The starting design is a 124-residue nanobody that sits mainly on the strands of its target, a DUF306 domain-containing protein from Pseudomonadota.

Target sequence: MDFQSFLANGQVSVAFGTTYEALPEGFKTIRRHDIDKASGAFALYPDGIELLFEDGRLCLVQYEIARLGTLRLAGNIITGRTSLQDFKGYLDALRISYTECTQDDQQILVTTQHVKIYFENGMFATALKSW

Starting nanobody: ELQLVESGGGLVQAGGSLTVSCAASGRISGLYLVGWSRQAPGKERELVAGITKRGYALYADSVKGRFTISRDNAKNTLYLQMNSLKPEDTAMYYCAASKESLWYALSTDDADYWGQGTQVTVSG

Modelled complex:
């Protein structure tokens, strides 16, 4: 599941709202981490990418750099030391539109596809979208 | 070491409301996931609600629509607003926190920090 495509399009290879049963068979061999079986809350971590299911349906996709180590964007390597300013430059080079805000001491870029990109102490931490 | 202290528990009538709080002795802004679990006598501990530092919240099915979790990173405090309380909500409520973004840490007792609990009793 490609990081640049996620930022640009707000989606991965599986659609939000997809049930576990409807997932491609390759996902069903991935360890399932049950959180609350009664509500159907669980997570999968294909290649370290978090897929969170609520009510049995995909509701959150997250690329957390501490778990992933490195990512690629605009031909550049992205790490937990990538600055907010450099990240903005990569988004601009890709013509990915965004707004900037601050919440609870976190700097956030929000793409037009509703991907939220969080920075802590000016350094990239995670990119996520919830449904 | 971070200390978590719950408060606000007590006795309340069915249909009533109660807010429980969890004060941390240090900054919770470095904690990815914080939440509430509960344990009734003779039952296993269960997740009630969790919230990430990004504001994403999860609820147990039994409390959806009635309970609201929030975190105030500036005040190092976690809140659980409980509305439309039922006798089955009677339990010891525990605050918990994890440095990792692994949701199951709250439901499997794998959280990094736990409070001592506050009792909520709902009489009907």
């Amino acid at each position: 599941m490609d990081f640049q495509s996620f930022l640009a399009n707000g989606q991965v290879s599986v659609a939000f709202g997809t049930t576990y049963e409807a997932l491609p068979e390759g996902f069903k061999t991935i360890r399932r981490h049950d959180i609350d079986k009664a509500s159907g809350a669980f997570a999968l971590y294909p290649d370290g990418i978090e897929l969170l299911f609520e009510d049995g349906r995909l509701c959150l996709v997250q690329y957390e750099i501490a778990r992933l180590g490195t990512l690629r964007l605009a031909g550049n390597i992205i790490t937990g030391r990538t600055s907010l300013q450099d990240f903005k430059g990569y988004l601009d080079a890709l013509r990915i539109s965004y707004t900037e805000c601050t919440q609870d001491d976190q700097q956030i870029l929000v793409t037009t596809q509703h991907v939220k990109i969080y920075f802590e102490n000016g350094m990239f931490a995670t990119a996520l979208k919830s449904w | 070491e971070l200390q978590l202290v719950e408060s606000g528990g007590g006795l309340v009538q069915a249909g009533g409301s109660l807010t429980v709080s969890c004060a941390a002795s240090g900054r919770i802004s470095g904690l990815y996931l914080v939440g509430w679990s509960r344990q009734a006598p003779g039952k296993e501990r269960e997740l009630v609600a969790g919230i990430t530092k990004r504001g994403y919240a999860l609820y147990a099915d039994s409390v959806k629509g009635r309970f609201t979790i929030s975190r105030d990173n500036a005040k190092n405090t976690l809140y659980l607003q409980m509305n439309s309380l039922k006798p089955e909500d009677t339990a010891m409520y525990y605050c918990a926190a994890s440095k990792e973004s692994l949701w199951y840490a709250l439901s499997t007792d794998d959280a990094d920090y736990w409070g001592q609990g506050t009792q909520v009793t709902v009489s009907g």

Numbering is sequential along each chain, with no antibody scheme, and residues belong to the binder unless marked as the target's. In CDR1, Tyr32 hydrogen-bonds to target Gln62. In CDR2, Lys53 and Arg54 form salt bridges with target Glu120, while Tyr56 and Leu58 lie against target Leu52 and Glu54. CDR3 reaches target His33, Ile35, Tyr45, Leu52 and Arg67, and framework residues Asp61 and Lys64 also meet the target. All structures and outcomes here are computed predictions, unconfirmed by experiment.

The first candidate combines Y32S and R54Y. Tyr32 bonds to target Gln62, and Arg54 touches target Gln106, Tyr118 and Leu128 besides making its salt bridge. The pair ranks far higher and becomes the running best. Ser32 hydrogen-bonds to target Glu64, while Tyr54 lies against target Gln106, Tyr118, Thr126 and Leu128 and bonds to Glu120. A ring tipped with a hydroxyl plausibly suits this partly nonpolar patch, though neither mutation is tested alone.

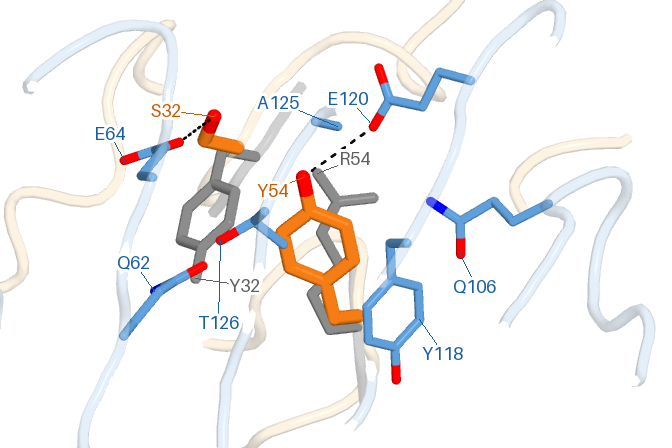
R54Y and Y32S near target Gln62, Glu64, Tyr118 and Glu120, with old side chains gray, new ones orange and target residues blue. The close-ups each come from a single predicted structure, whose polar contacts are dashed; the text counts only contacts that most of the models share.

S107I replaces a CDR3 serine that now only grazes target Asp34 and Ile35. The mutation is computed to be favorable and is carried forward. Ile107 rests on target Ile35, a hydrophobic pairing that likely explains the gain. Elsewhere, Glu100 gains a salt bridge with target Arg67, and Ser101 rearranges its hydrogen bonds to include target Glu50.

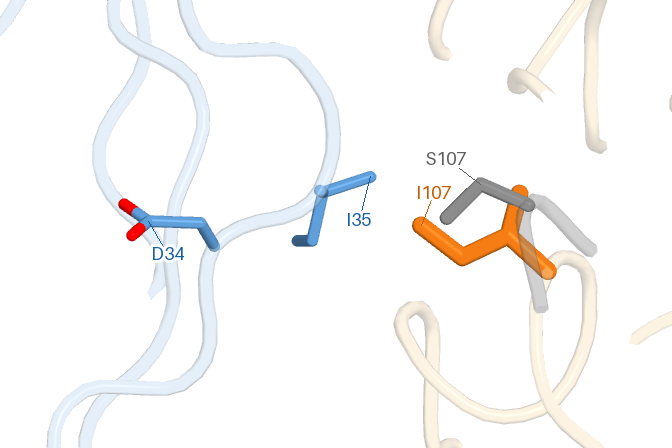
S107I beside target Asp34 and Ile35.

S101D and L102R alter neighbors in CDR3. Ser101 bonds to target Glu50, with backbone hydrogen bonds to target Glu64 and Arg67, and Leu102 leans on target Tyr45. This candidate ranks far lower. Asp101 sits close to target Glu64, Arg102 finds no steady partner, and Glu100 loses its salt bridge. Repulsion between the carboxylates is a likely contributor.

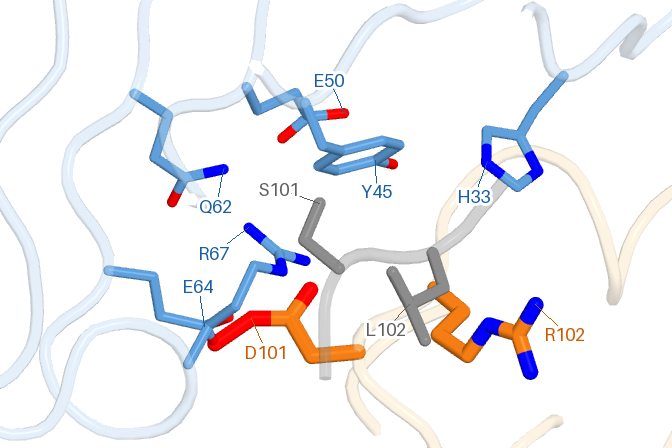
S101D and L102R with target Tyr45, Glu50, Glu64 and Arg67.

The next candidate carries Y56K, Y104L and I107W. Tyr56 covers target Leu52, Leu60 and Ser130 and hydrogen-bonds to Glu54; Tyr104 touches target His33 and Tyr45; Ile107 touches target Ile35. Together the mutations are computed to be strongly unfavorable. Lys56 forms a salt bridge with target Glu54 and Trp107 stays on target Ile35, but Leu104 makes only glancing contact. The new charge pair apparently cannot make up for losing both tyrosine rings.

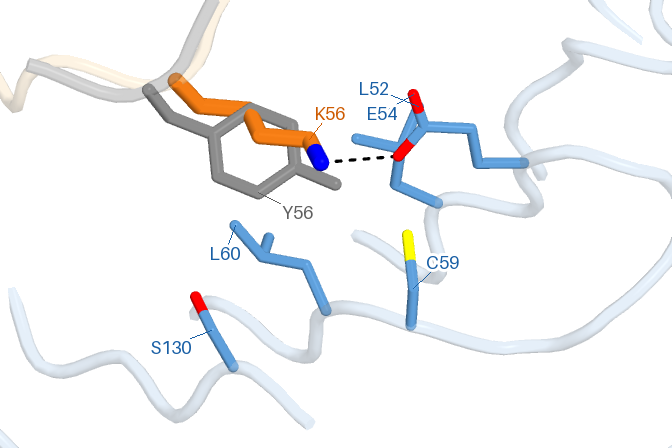
Y56K among target Leu52, Glu54, Leu60 and Ser130.

Y56F removes the hydroxyl that bonds to target Glu54, and L58A shortens a leucine lying against target Ile35, Ala41 and Glu54. The result ranks far below the running best. The nanobody cannot be placed reliably, so there are no new contacts to interpret. The missing hydrogen bond, the reduced packing or both could be responsible.

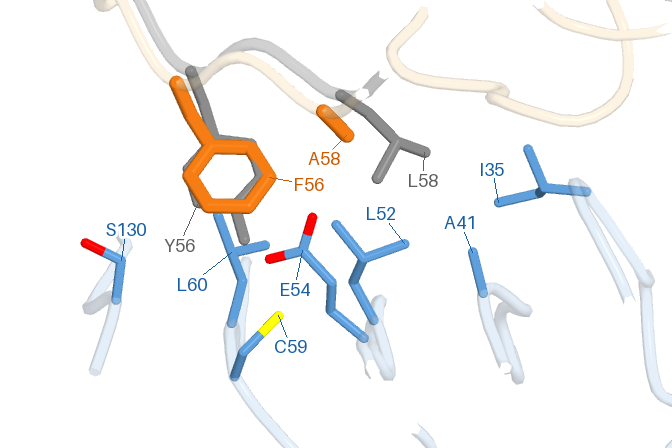
Y56F and L58A with target Ile35, Ala41, Leu52 and Glu54.

L102E puts an acid in place of the leucine on target Tyr45. It ranks lower. Glu102 forms a salt bridge with target Arg67, but Glu100 loses its own, and Ser32 no longer bonds to target Glu64. The mutation seems merely to trade one charge pair for another while giving up nonpolar contact.

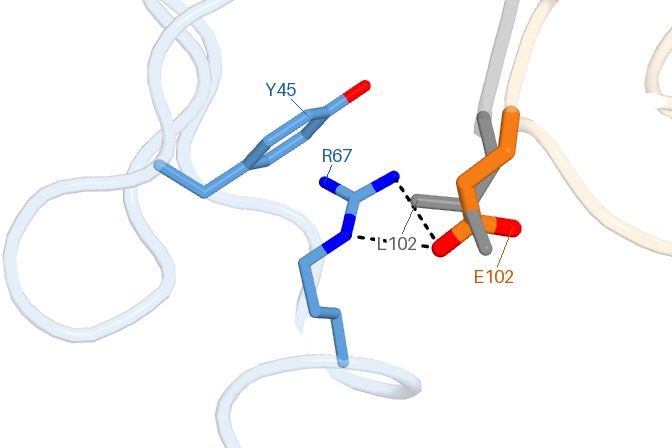
L102E near target Tyr45 and Arg67.

In CDR2, K53S and Y56L replace the lysine paired with target Glu120 and the tyrosine spanning target Leu52, Glu54, Leu60 and Ser130. The combination is computed to be highly unfavorable. Both new residues only brush the target, suggesting that these shorter side chains lack the reach of the originals.

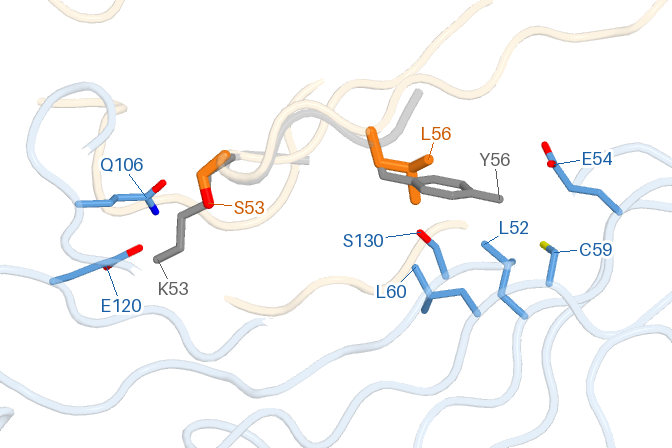
Y56L and K53S with target Leu52, Glu54, Leu60 and Glu120.

K53V changes the same lysine, this time alongside W103I. Trp103 lies on target Ile35 and Leu52 and hydrogen-bonds to Glu50. The candidate ranks far lower, and its placement on the target is uncertain. Removing a salt bridge and a broad aromatic surface at once is a plausible cause, but no contacts are available to check it.

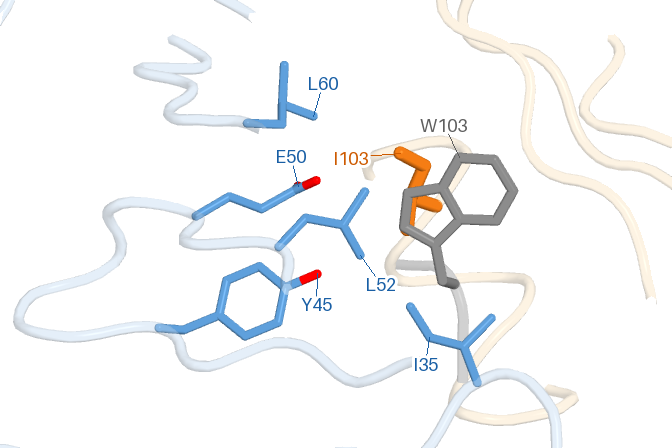
W103I near target Ile35, Tyr45, Glu50 and Leu52.

Y56K is next paired with S101W, replacing the side chains that bond to target Glu54 and Glu50, respectively. The effect is computed to be strongly unfavorable. Lys56 again pairs with target Glu54 but lacks the tyrosine's contact with target Leu52 and Ser130. Trp101 spreads over target Gln62, Glu64 and Thr126, while Ser32 and Glu100 lose polar contacts. The added bulk may disturb the surrounding hydrogen bonds.

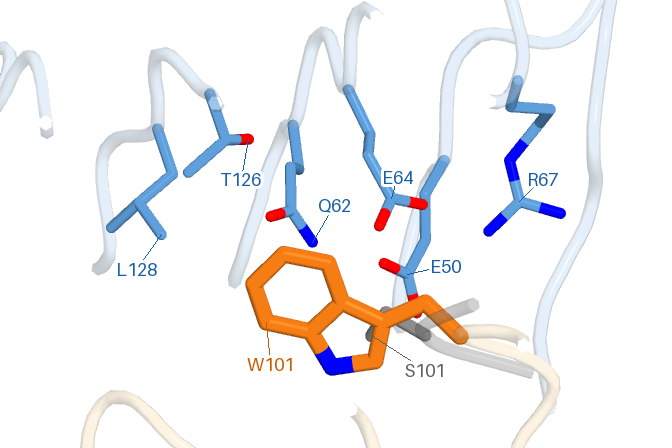
S101W among target Glu50, Gln62, Glu64, Arg67 and Thr126.

Y56V changes only the tyrosine lying across target Leu52, Glu54, Leu60 and Ser130. This single mutation ranks far lower. Of those partners, Val56 retains just target Leu60, and a new salt bridge from Lys64 to target Glu54 does not compensate. Valine is probably too short to cover the patch, and its side chain cannot hydrogen-bond.

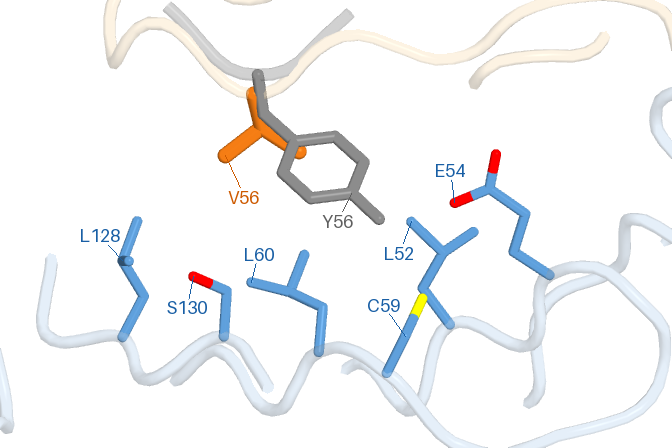
Y56V with target Leu52, Glu54, Leu60 and Ser130.

A57K in CDR2 and S98L in CDR3 affect residues with no lasting contact with the target. The candidate ranks higher, and both mutations join the running best. Neither Lys57 nor Leu98 engages the target steadily, so the contacts do not explain the gain.

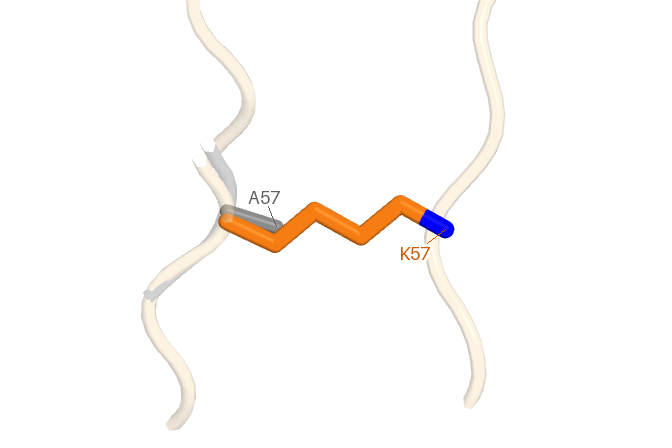
A57K, with no target residue near enough to draw.

S101D and L102R are tried on this updated design, where Ser101 still bonds to target Glu50, Glu64 and Arg67 and Leu102 still meets target Tyr45. Once more the pair ranks far lower. Asp101 lies near target Glu64 without the serine's hydrogen bonds, Arg102 skims target Arg67, and Ile107 leaves target Ile35. Like-charge repulsion again seems likely.

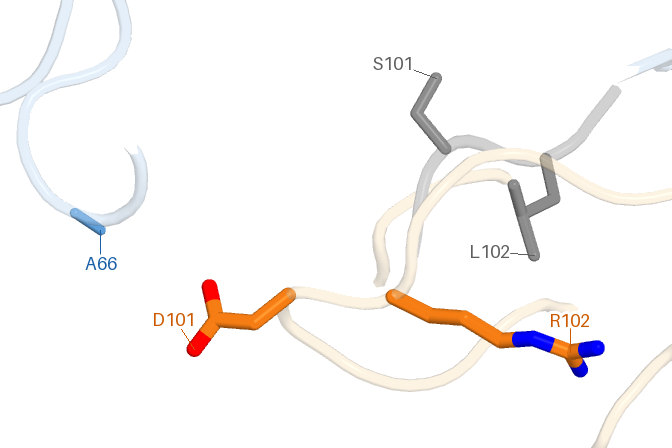
S101D and L102R near target Ala66, with the old binder laid onto the new pose.

Y56N, S101T and I107F replace the tyrosine over target Leu52 and Leu60, the serine bonded to target Glu50, and the isoleucine on target Ile35. The candidate ranks about level with the running best, which is retained. Asn56 touches only target Leu60, Thr101 keeps the backbone bonds and adds a hydrogen bond to target Glu64, and Phe107 rests on target Ile35. Tyr54 loses its bond to target Glu120. Tyr56 is thus replaceable in at least one setting, perhaps because the accompanying mutations offset its loss.

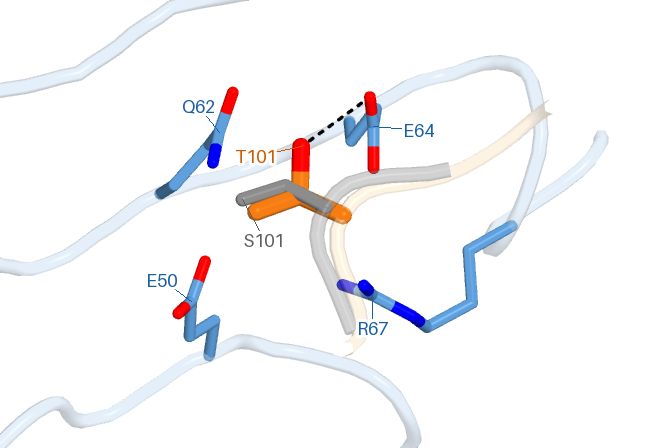
S101T with target Glu50, Gln62, Glu64 and Arg67.

Another candidate brings together T52S, E100Y and L102R. Thr52 has no steady target partner, Glu100 pairs with target Arg67, and Leu102 touches target Tyr45. The set is computed to be favorable and becomes the running best. Tyr100 lies against target Arg67, Ser52 remains unengaged, and Arg102 makes only faint contact. Trp103 exchanges its contact with target Ile35 for backbone hydrogen bonds to target Tyr45 and Glu50, while framework Leu47 now meets target Ile35. The gain may come from the ring against arginine or from this resettling. Since Arg102 is tolerated here, Asp101 is the likelier cause of the earlier drops with L102R.

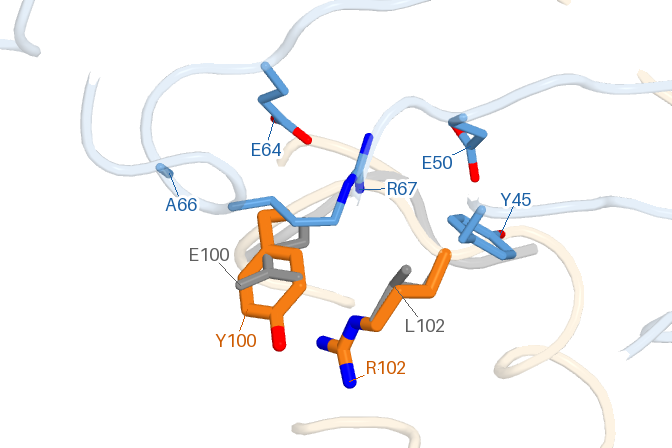
E100Y and L102R near target Tyr45, Glu50 and Arg67.

Y56L, L58N and W103Y act on both CDR2 and CDR3. Tyr56 and Trp103 share target Leu52, and Leu58 contacts target Ile35, Ala41 and Glu54. This candidate ranks far lower and yields no dependable arrangement of the complex. Thinning the cover over these largely hydrophobic residues may be the cause, though the mutations cannot be separated.

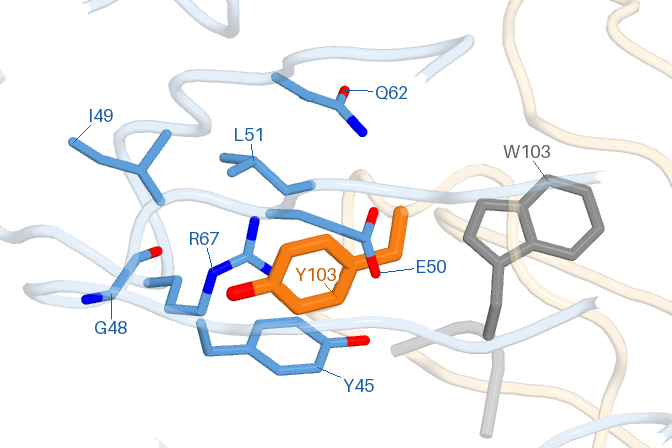
W103Y near target Tyr45, Glu50 and Gln62, with the variant laid onto the earlier design's pose.

Y54L, S101F and R102L come next. Tyr54 lies on target Tyr118, Thr126 and Leu128 and bonds to Glu120, Ser101 bonds to target Glu50, and Arg102 is scarcely engaged. The combination is computed to be very unfavorable. Leu102 touches target Tyr45 and Arg67 and Phe101 meets target Gln62 and Glu64, but Leu54 keeps only target Tyr118 and Leu128. The hydrogen bonds from both replaced hydroxyls disappear, as do the backbone bonds of Trp103, which probably outweighs the added packing.

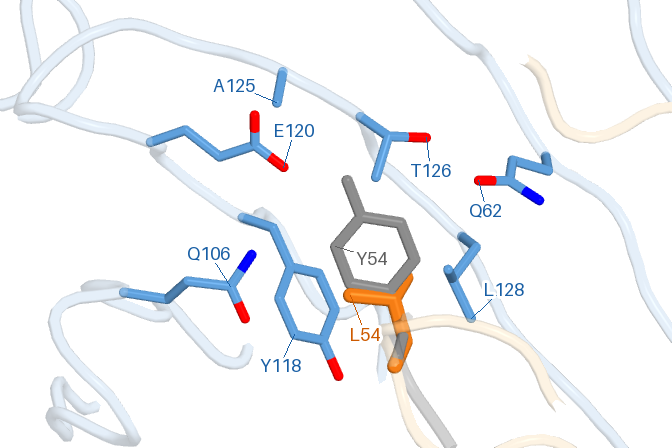
Y54L among target Tyr118, Glu120, Thr126 and Leu128.

Y54Q changes the same CDR2 tyrosine, while Y104T removes the ring on target His33 and Tyr45. The pair ranks lower. Gln54 preserves the packing but not the bond to target Glu120, Thr104 contacts target His33, Asp34 and Ile35, and Trp103 again loses its backbone bonds. The lost hydrogen bonds and aromatic surface may both contribute.

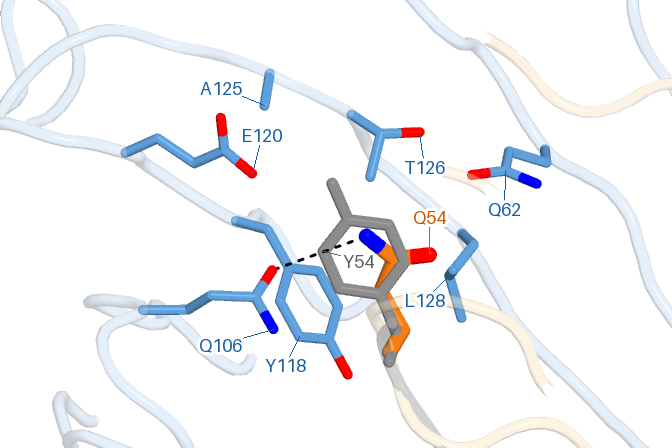
Y54Q with target Tyr118, Glu120, Thr126 and Leu128.

S101R alone replaces the serine bonded to target Glu50, Glu64 and Arg67. It is computed to be strongly unfavorable. Arg101 presses against target Glu50 and bonds to target Gln62 without forming a salt bridge, while Ser32 loses target Glu64 and Tyr100 shifts from target Arg67 to Ala66. Despite the nearby acids, small size appears to matter more here than complementary charge.

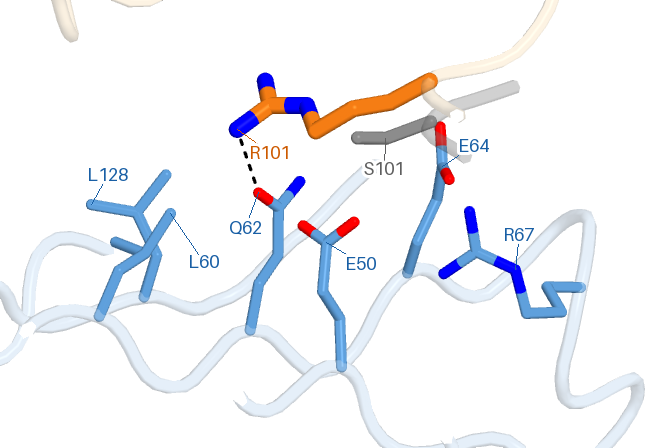
S101R near target Glu50, Gln62, Glu64 and Arg67.

The best design overall carries Y32S, T52S, R54Y, A57K, S98L, E100Y, L102R and S107I. It ranks far higher than the start, and its interface is predicted with confidence.

Final sequence: ELQLVESGGGLVQAGGSLTVSCAASGRISGLSLVGWSRQAPGKERELVAGISKYGYKLYADSVKGRFTISRDNAKNTLYLQMNSLKPEDTAMYYCAALKYSRWYALITDDADYWGQGTQVTVSG

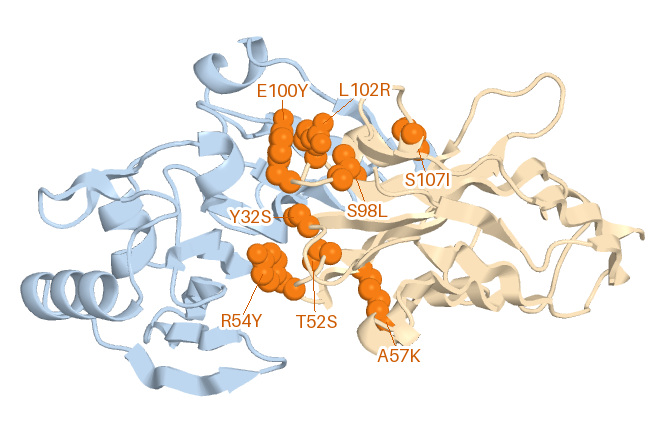
The whole final complex, with the target pale blue, the binder pale orange and side chains that differ from the start as orange spheres.

Against this target, the predictions favor covering exposed nonpolar patches while hydrogen-bonding to the acids beside them. In CDR2, that means Tyr54 over target Tyr118 and Leu128, Lys53 paired with target Glu120, Tyr56 across target Leu52, Leu60 and Glu54, and Leu58 on target Ile35. In CDR3, they favor a hydrophobic residue at 107 against target Ile35 and a small hydroxyl-bearing residue at 101 near target Glu50 and Glu64. Ser32 and the aromatics Tyr100, Trp103 and Tyr104 round out the preferred loops, although their support, like that for positions 53, 54 and 58, comes only from combined mutations.

The predictions disfavor charge or bulk at binder position 101, an acid at 102, and most replacements of Tyr56, whose loss is neutral only when asparagine accompanies Thr101 and Phe107. They also argue against giving up close packing merely to gain a salt bridge.